# A nanobody against a bacterial thioesterase domain

The starting design is a nanobody that sits across strands and loops of a thioesterase domain-containing protein from Alphaproteobacteria. All structures and binding effects described here are computed, and however plausible, none has been measured.

Target: MSAPRTAIGQAMELPPYAEWLGCSIDWVDDTPQLVMPFGEHVMGWPGLLQGGAIAGLLEVAGIAALTHRLAGEGTARIKPVTITTNYLRTGRDRHPTRAVGVILRLGQRTANVEAVAWQEDRDQPIATARLNYRILRG

Starting nanobody: EVQLVESGGGLVQAGGSLRLSCVASGIINDNREMAWYRQPPGNERDWVATIWKDYIYYADSVKGRFTVSRDNAKNTLYLQMNSLEPEDTATYYCWDGYRKIWGQGTLVTVSS

The two are predicted to dock like this:
Amino acid sequence: MSAPRTAIGQAMELPPYAEWLGCSIDWVDDTPQLVMPFGEHVMGWPGLLQGGAIAGLLEVAGIAALTHRLAGEGTARIKPVTITTNYLRTGRDRHPTRAVGVILRLGQRTANVEAVAWQEDRDQPIATARLNYRILRG
Amino acid sequence: EVQLVESGGGLVQAGGSLRLSCVASGIINDNREMAWYRQPPGNERDWVATIWKDYIYYADSVKGRFTVSRDNAKNTLYLQMNSLEPEDTATYYCWDGYRKIWGQGTLVTVSS
């Protein structure tokens, strides 16, 4: 799989867990959309996504959104503080799972992000998360 | 403004084969999730198969009989349907998951 890219075409560094999930980035309207294939590596019950994989995907999506937003603002490190996950629908072995982070608030030292995961229809999400980050600016 | 146009449907005897094509008016590539769905007469749309990169997923009812593929140079998605059964009678739709658009559909009728 090719390396993820920022809006300016440079490779985006994602946490190593993204590689375990098999994630890649699909750029939609200059927004990084995470895409996770379905396979045995993320399966819970037969044909169903494991909740931990969904939660991990949402976290990666939040990090990707914030990393992308901060790319033009010098060196910054992003540290997760809290993650609250809401499971809404069962994920199935029919589609890859997609996720995006939506920045709700970006301050000098903190950020609040909502992440959404879906398979077929973003208006029918399988899960959402609220993520709070600390931003360390160098 | 990308459109999807399915073709290749028709009347076929049970046990027969058909190959459906879906031609996109815009570029498709391996990163573009695409799928086939079908709508039997009087019923809701059913998922048939999905292709994304090297990942291909099939509904249990068509595994081993149907094969999805694509030719990116021709902007075309294919569905090879073998060992057709009367229960496969439906209008078949191509779906572009990236653009969230549907084709017009092509009717497949499988006679017993």
């Amino acid at each position: 799989m090719s390396a993820p890219r920022t809006a300016i075409g440079q490779a985006m560094e994602l946490p190593p867990y993204a590689e375990w999930l098999g994630c890649s980035i699909d750029w939609v309207d200059d927004t990084p959309q995470l895409v996770m294939p379905f396979g045995e590596h993320v399966m819970g019950w037969p044909g169903l996504l494991q909740g931990g994989a969904i939660a991990g995907l949402l976290e990666v999506a939040g990090i990707a959104a914030l990393t992308h937003r901060l790319a033009g603002e010098g060196t910054a490190r992003i540290k997760p503080v809290t993650i609250t996950t809401n499971y809404l629908r069962t994920g199935r072995d029919r589609h890859p799972t997609r996720a995006v982070g939506v920045i709700l608030r970006l301050g000098q030292r903190t950020a609040n992000v909502e992440a959404v995961a879906w398979q077929e229809d973003r208006d029918q999400p399988i899960a959402t998360a609220r993520l709070n980050y600390r931003i360390l600016r160098g | 403004e990308v459109q999807l146009v399915e073709s290749g449907g028709g009347l076929v005897q049970a046990g027969g084969s058909l190959r459906l094509s879906c031609v996109a008016s815009g570029i498709i590539n391996d990163n573009r999730e695409m799928a086939w769905y079908r709508q039997p007469p009087g019923n809701e749309r059913d998922w048939v198969a999905t292709i994304w990169k090297d990942y291909i997923y099939y509904a249990d009812s068509v595994k081993g009989r149907f094969t999805v593929s694509r030719d990116n140079a021709k902007n075309t998605l294919y569905l090879q349907m073998n060992s057709l059964e009367p229960e496969d009678t439906a209008t078949y739709y191509c779906w572009d998951g990236y653009r969230k658009i549907w084709g017009q559909g092509t009717l497949v009728t499988v006679s017993s």

Numbering is sequential along each chain, not by an antibody scheme. The binder's Glu33, Tyr37, Trp47, Thr50, Tyr57 and Trp95 gather around the target's Arg94–Pro96 loop. In CDR2, binder Trp52 and Tyr55 lie against target Pro37, while in CDR3, binder Tyr98 reaches target Val28.

## 1. Position 53

Mutating Lys53 to Glu gives a far poorer predicted binder. This CDR2 lysine hydrogen-bonds to target Ser24, and with glutamate the nanobody cannot be placed reliably. The shorter, oppositely charged side chain probably cannot replace that donor.

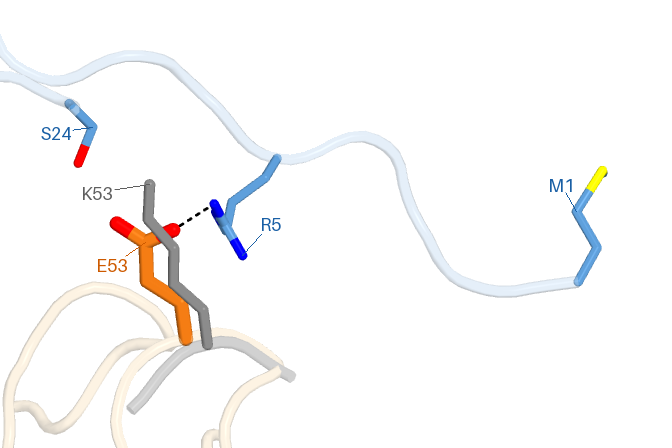
Lys53 to Glu near target Met1, Arg5 and Ser24, with the old side chain gray, the new one orange and target residues blue. In every panel, a dashed line is a polar contact in that particular model; the description keeps to bonds found in a majority of the models.

## 2. Position 31

With Asn31 to Thr, predicted binding is essentially unchanged. In CDR1, asparagine only grazes target Asp26, and threonine brushes target Asp26 and Arg98, so little seems at stake. The starting sequence remains the working design.

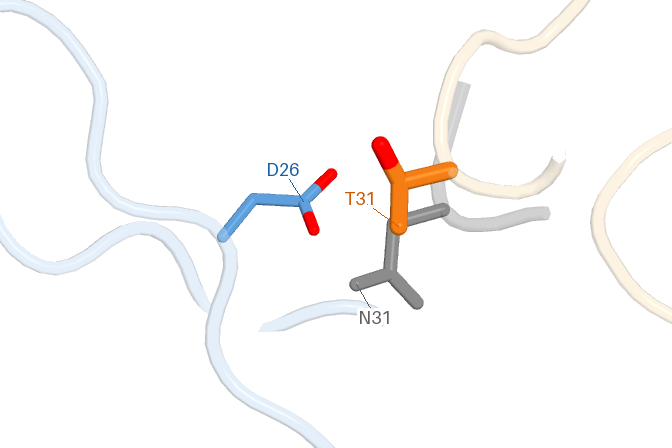
Asn31 to Thr beside target Asp26.

## 3. Positions 33, 57 and 98

Together, Glu33 to Ser, Tyr57 to Phe and Tyr98 to Pro are computed to be strongly unfavorable. No dependable binding mode emerges. Serine cannot keep Glu33's salt bridge to target Arg98, phenylalanine lacks the hydroxyl that likely bonds to the target's Phe38 backbone, and proline constrains CDR3. Any of these could be responsible.

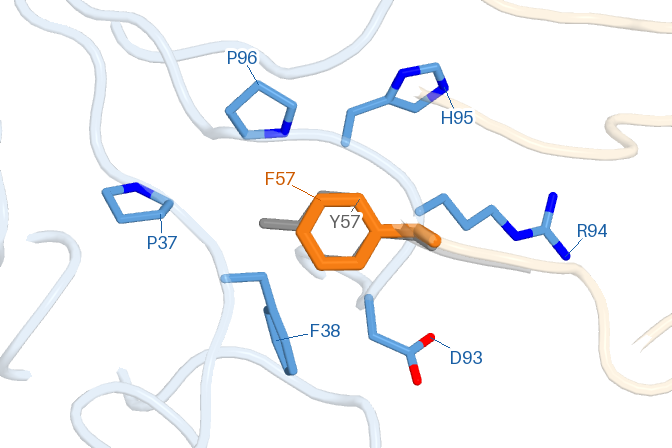
Tyr57 to Phe, overlaid on the earlier pose, with target Phe38 and Asp93–Pro96.

## 4. Positions 50, 55 and 100

A design with Thr50 to Met, Tyr55 to Arg and Lys100 to Glu is predicted to bind much worse. Its position on the target is uncertain. It gives up Thr50's hydroxyl, which bonds to the target's Arg94 backbone, and the ring against target Pro37, while putting an acid near target Glu120. These effects cannot be separated.

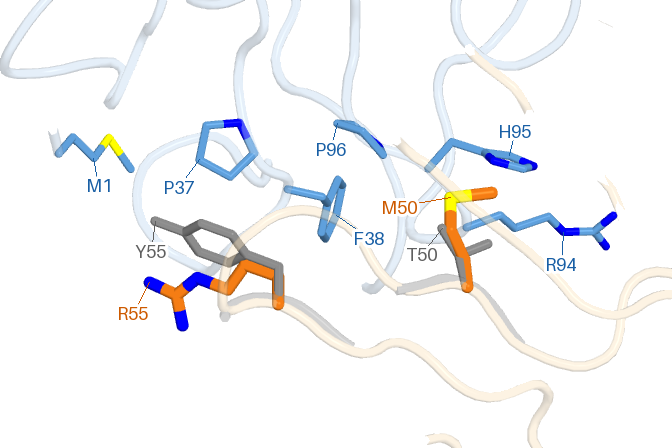
Tyr55 to Arg and Thr50 to Met, overlaid on the earlier pose, near target Pro37, Phe38 and Arg94–Pro96.

## 5. Positions 56, 57 and 99

Combining Ile56 to Thr, Tyr57 to Trp and Arg99 to Tyr leaves expected affinity about the same. Binder positions 56 and 99 make no lasting contact before or after. Tryptophan keeps the hydrogen bond to the target's Phe38 backbone, adds one to Asp93 and spreads onto Pro96. The extra contact brings no net gain, and the working design stands.

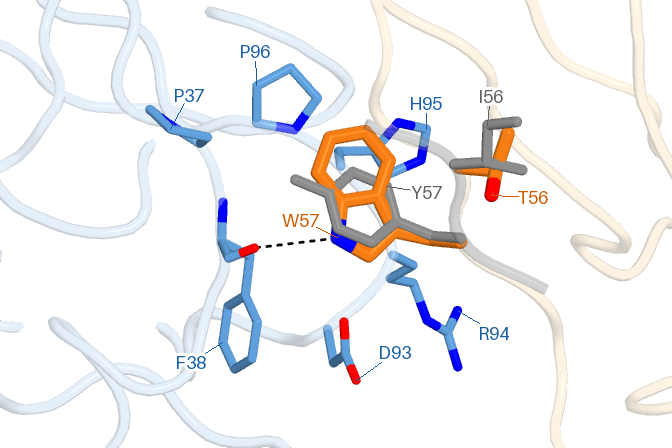
Tyr57 to Trp and Ile56 to Thr, with target Pro37, Phe38 and Asp93–Pro96.

## 6. Position 100

Lys100 to Gln makes a better predicted binder. The lysine skims target Trp118 and Glu120, and glutamine is similarly peripheral, also brushing Asp121 and Arg122. Next door, binder Arg99 gains a salt bridge to target Asp29, so the benefit may come indirectly from how CDR3 settles. This becomes the working design.

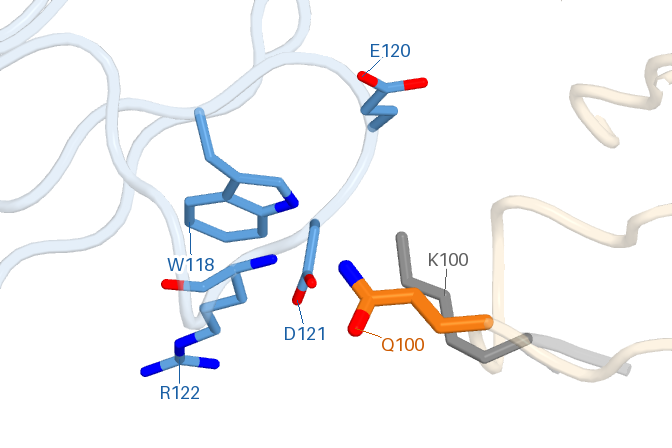
Lys100 to Gln beside target Trp118, Glu120, Asp121 and Arg122.

## 7. Position 98

Changing Tyr98 to Val is expected to enhance affinity. In the working design, the tyrosine rests against target Trp27 and Val28 and hydrogen-bonds to the Trp27 backbone. Valine retains only the Val28 contact, a natural hydrophobic pairing. The contacts do not explain the gain, but the ring appears dispensable. Val98 is carried forward alongside Gln100.

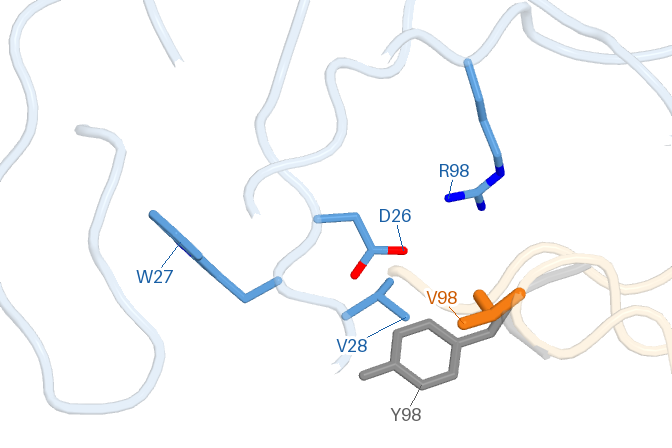
Tyr98 to Val near target Asp26, Trp27, Val28 and Arg98.

## 8. Positions 50, 53 and 95

The combination of Thr50 to Glu, Lys53 to Ser and Trp95 to Tyr is computed to be highly unfavorable. The complex is no longer well defined. The mutations disturb the hydrogen bonds to target Ser24 and the Arg94 backbone, and shrink the ring against target His95 and Glu120. No single one can be blamed.

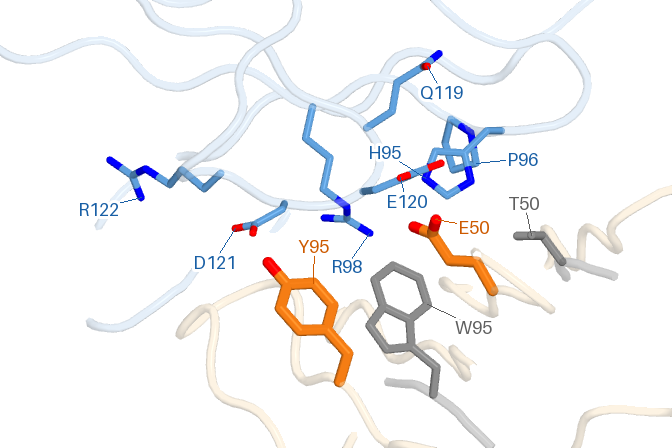
Thr50 to Glu and Trp95 to Tyr, with target His95, Pro96, Arg98 and Gln119–Arg122.

## 9. Position 33

On its own, Glu33 to His is expected to reduce affinity sharply. The glutamate hydrogen-bonds to target His95, lies against Pro96 and pairs with target Arg98. Histidine leaves no credible docking arrangement, suggesting that this spot needs the carboxylate's charge and reach.

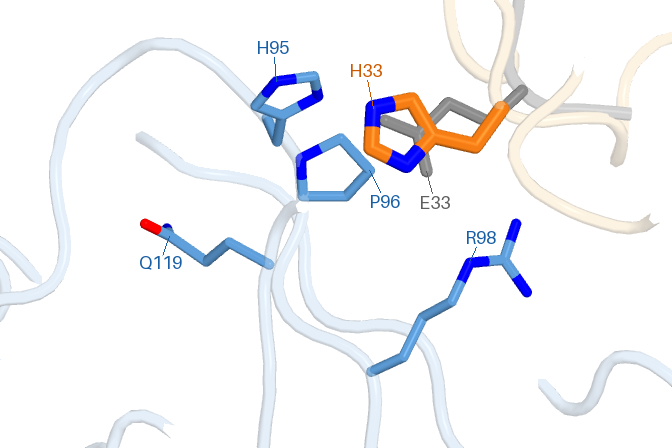
Glu33 to His, overlaid on the earlier pose, with target His95, Pro96, Arg98 and Gln119.

## 10. Position 35

With Ala35 to Arg, the nanobody is predicted to bind worse. Alanine sits at the edge of contact with target His95. Arginine hydrogen-bonds to that histidine and the neighboring Gln119–Glu120 backbone, and forms a salt bridge with target Glu120. However, binder Glu33 and Tyr37 lose their hydrogen bonds to His95. The long side chain seems to displace a network worth more than its own contacts.

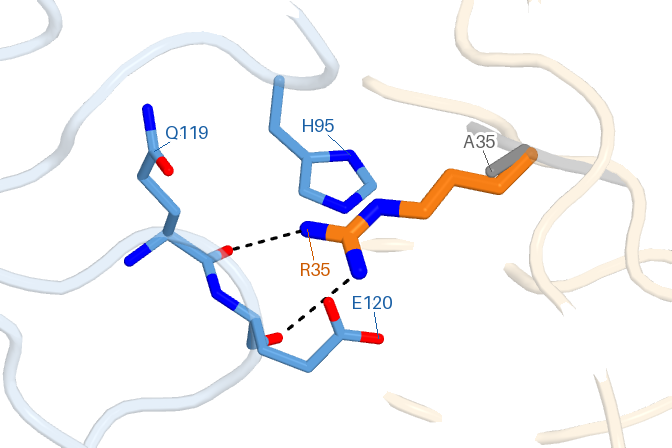
Ala35 to Arg among target His95, Gln119 and Glu120.

## 11. Positions 52, 56 and 98

Trp52 to Tyr, Ile56 to Leu and Val98 to Arg together yield a better predicted binder. Tyrosine covers the same target Val35, Pro37 and Pro96 as tryptophan, and leucine stays off the interface. The new arginine keeps the contact with target Val28 and adds a salt bridge to target Asp26, while binder Gln100 gains a hydrogen bond to target Asp121. The charge pair is an attractive explanation, though it is not tested alone. All three mutations enter the working design.

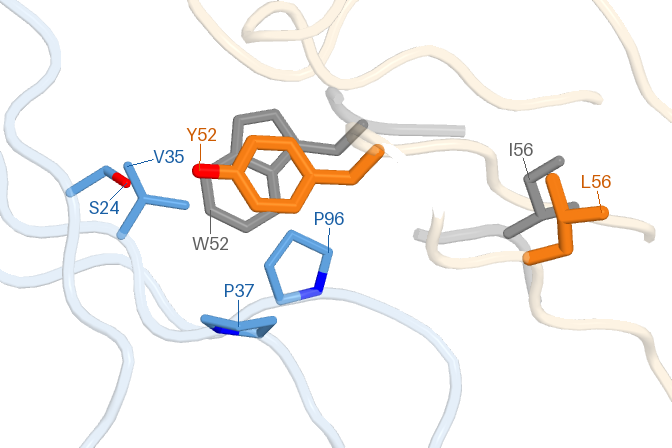
Trp52 to Tyr and Ile56 to Leu, with target Ser24, Val35, Pro37 and Pro96.

## 12. Position 55

Tyr55 to Ser is predicted to bind far worse. The tyrosine lies against target Pro37, and without it the nanobody finds no convincing placement. Aromatic rings stack well on proline, and serine is presumably too small and polar to substitute.

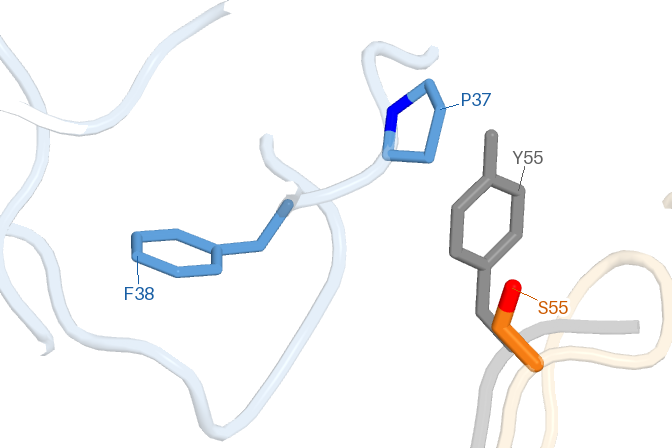
Tyr55 to Ser, overlaid on the earlier pose, beside target Pro37 and Phe38.

## 13. Position 35

The mutation Ala35 to Leu is computed to be very unfavorable. Leucine makes only glancing contact with target Glu120, and binder Glu33 and Tyr37 again lose their hydrogen bonds to target His95. New contacts, including one from the binder's Asn31 backbone to target Arg98, do not compensate. Since arginine disrupts the same bonds, bulk is the likely problem.

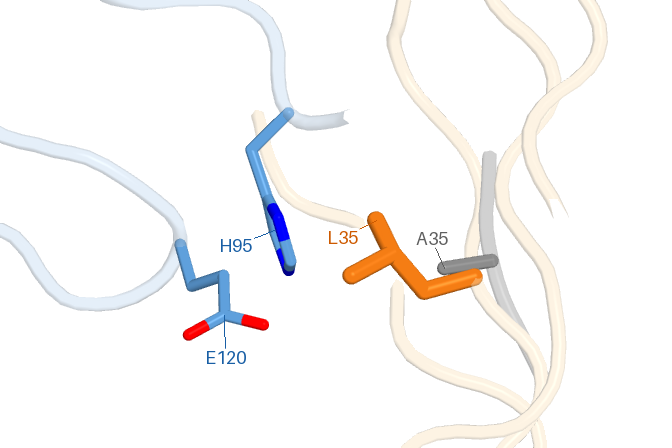
Ala35 to Leu near target His95 and Glu120.

## 14. Position 100

Shortening Gln100 to Asn makes no appreciable difference to predicted binding. Glutamine hydrogen-bonds to target Asp121 and the Arg122 backbone, whereas asparagine only skims Glu120 and Asp121. Binder Glu33 also loses its salt bridge to target Arg98, which now touches the binder's own Arg98. Neither these hydrogen bonds nor that bridge seems indispensable here. The working design keeps Gln100.

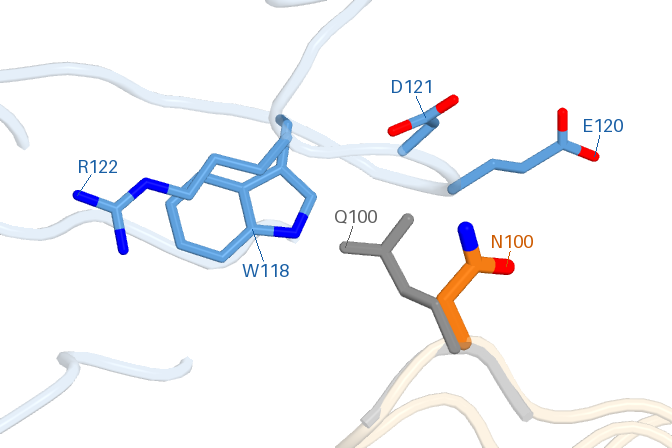
Gln100 to Asn beside target Trp118, Glu120, Asp121 and Arg122.

## 15. Position 57

A much poorer predicted binder results from Tyr57 to Arg. The tyrosine hydrogen-bonds to the target's Phe38 backbone and nestles against Phe38, Asp93, Arg94 and His95. With arginine, the binding mode is unresolved. A flexible cation probably cannot replace the ring, especially beside target Arg94.

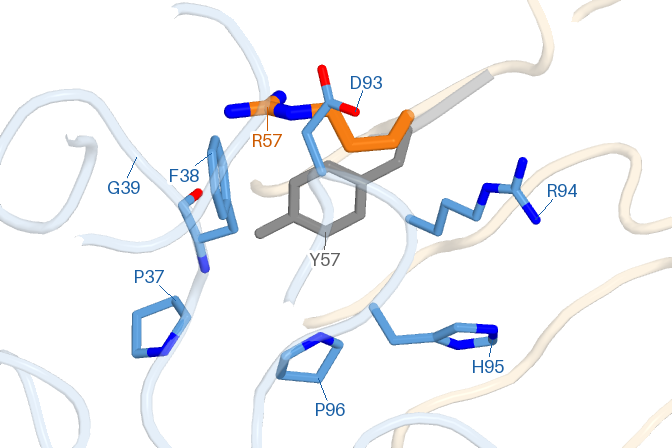
Tyr57 to Arg, overlaid on the earlier pose, with target Pro37–Gly39 and Asp93–Pro96.

## 16. Positions 52, 57 and 98

Introducing Tyr52 to Met, Tyr57 to Trp and Arg98 to Glu is expected to reduce affinity greatly. Methionine keeps the contacts of Tyr52, but tryptophan this time makes no hydrogen bond to target Phe38. Glutamate puts a negative charge beside target Asp26, and binder Arg99 and Gln100 lose their bonds to target Asp29 and Asp121. Repulsion plausibly unsettles CDR3, although the other mutations may contribute.

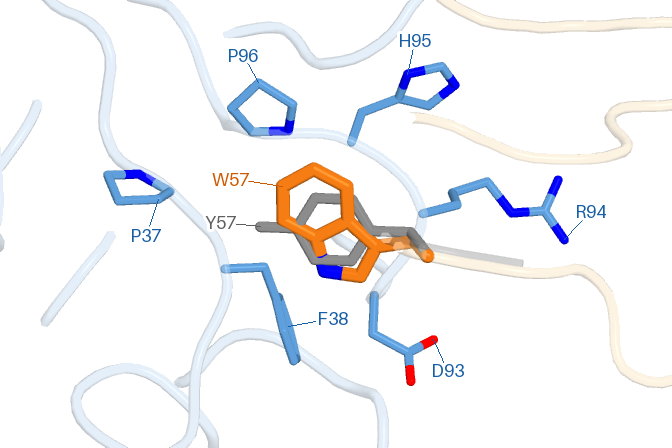
Tyr57 to Trp among target Pro37, Phe38 and Asp93–Pro96.

## What the target wants

The best overall is design 11, which carries Trp52 to Tyr, Ile56 to Leu, Tyr98 to Arg and Lys100 to Gln. It is predicted to bind far better than the start, with a confidently modelled interface.

Final nanobody: EVQLVESGGGLVQAGGSLRLSCVASGIINDNREMAWYRQPPGNERDWVATIYKDYLYYADSVKGRFTVSRDNAKNTLYLQMNSLEPEDTATYYCWDGRRQIWGQGTLVTVSS

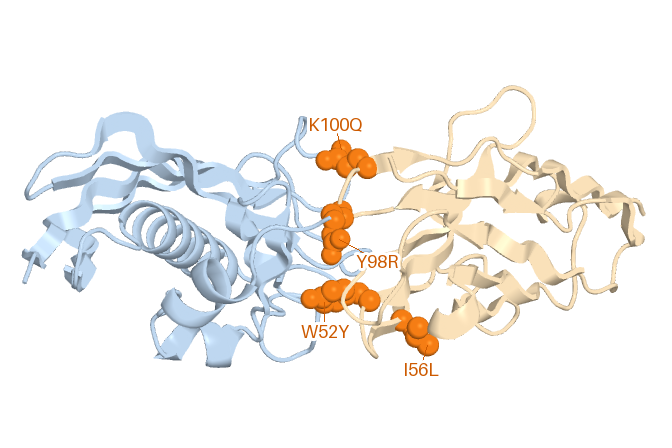
The final complex, with the target pale blue, the binder pale orange and side chains that differ from the start as orange spheres.

The predictions favor an intact network around target His95, with the binder supplying glutamate at 33, tyrosine at 37 and a small alanine at 35. Binder Trp47, Thr50 and Trp95 complete this patch, though none is tested alone. CDR2 is best served by aromatic rings at 52 and 55 against target Pro37, a hydrogen-bonding aromatic at 57 beside target Phe38, and lysine at 53 for target Ser24.

CDR3 has the most demonstrated room for improvement. The favored design matches binder arginines at 98 and 99 to target Asp26 and Asp29, with a neutral amide at 100. The predictions argue against bulk at binder position 35, histidine at 33, serine at 55, arginine at 57, and an acid at 53 or, less certainly, at 98.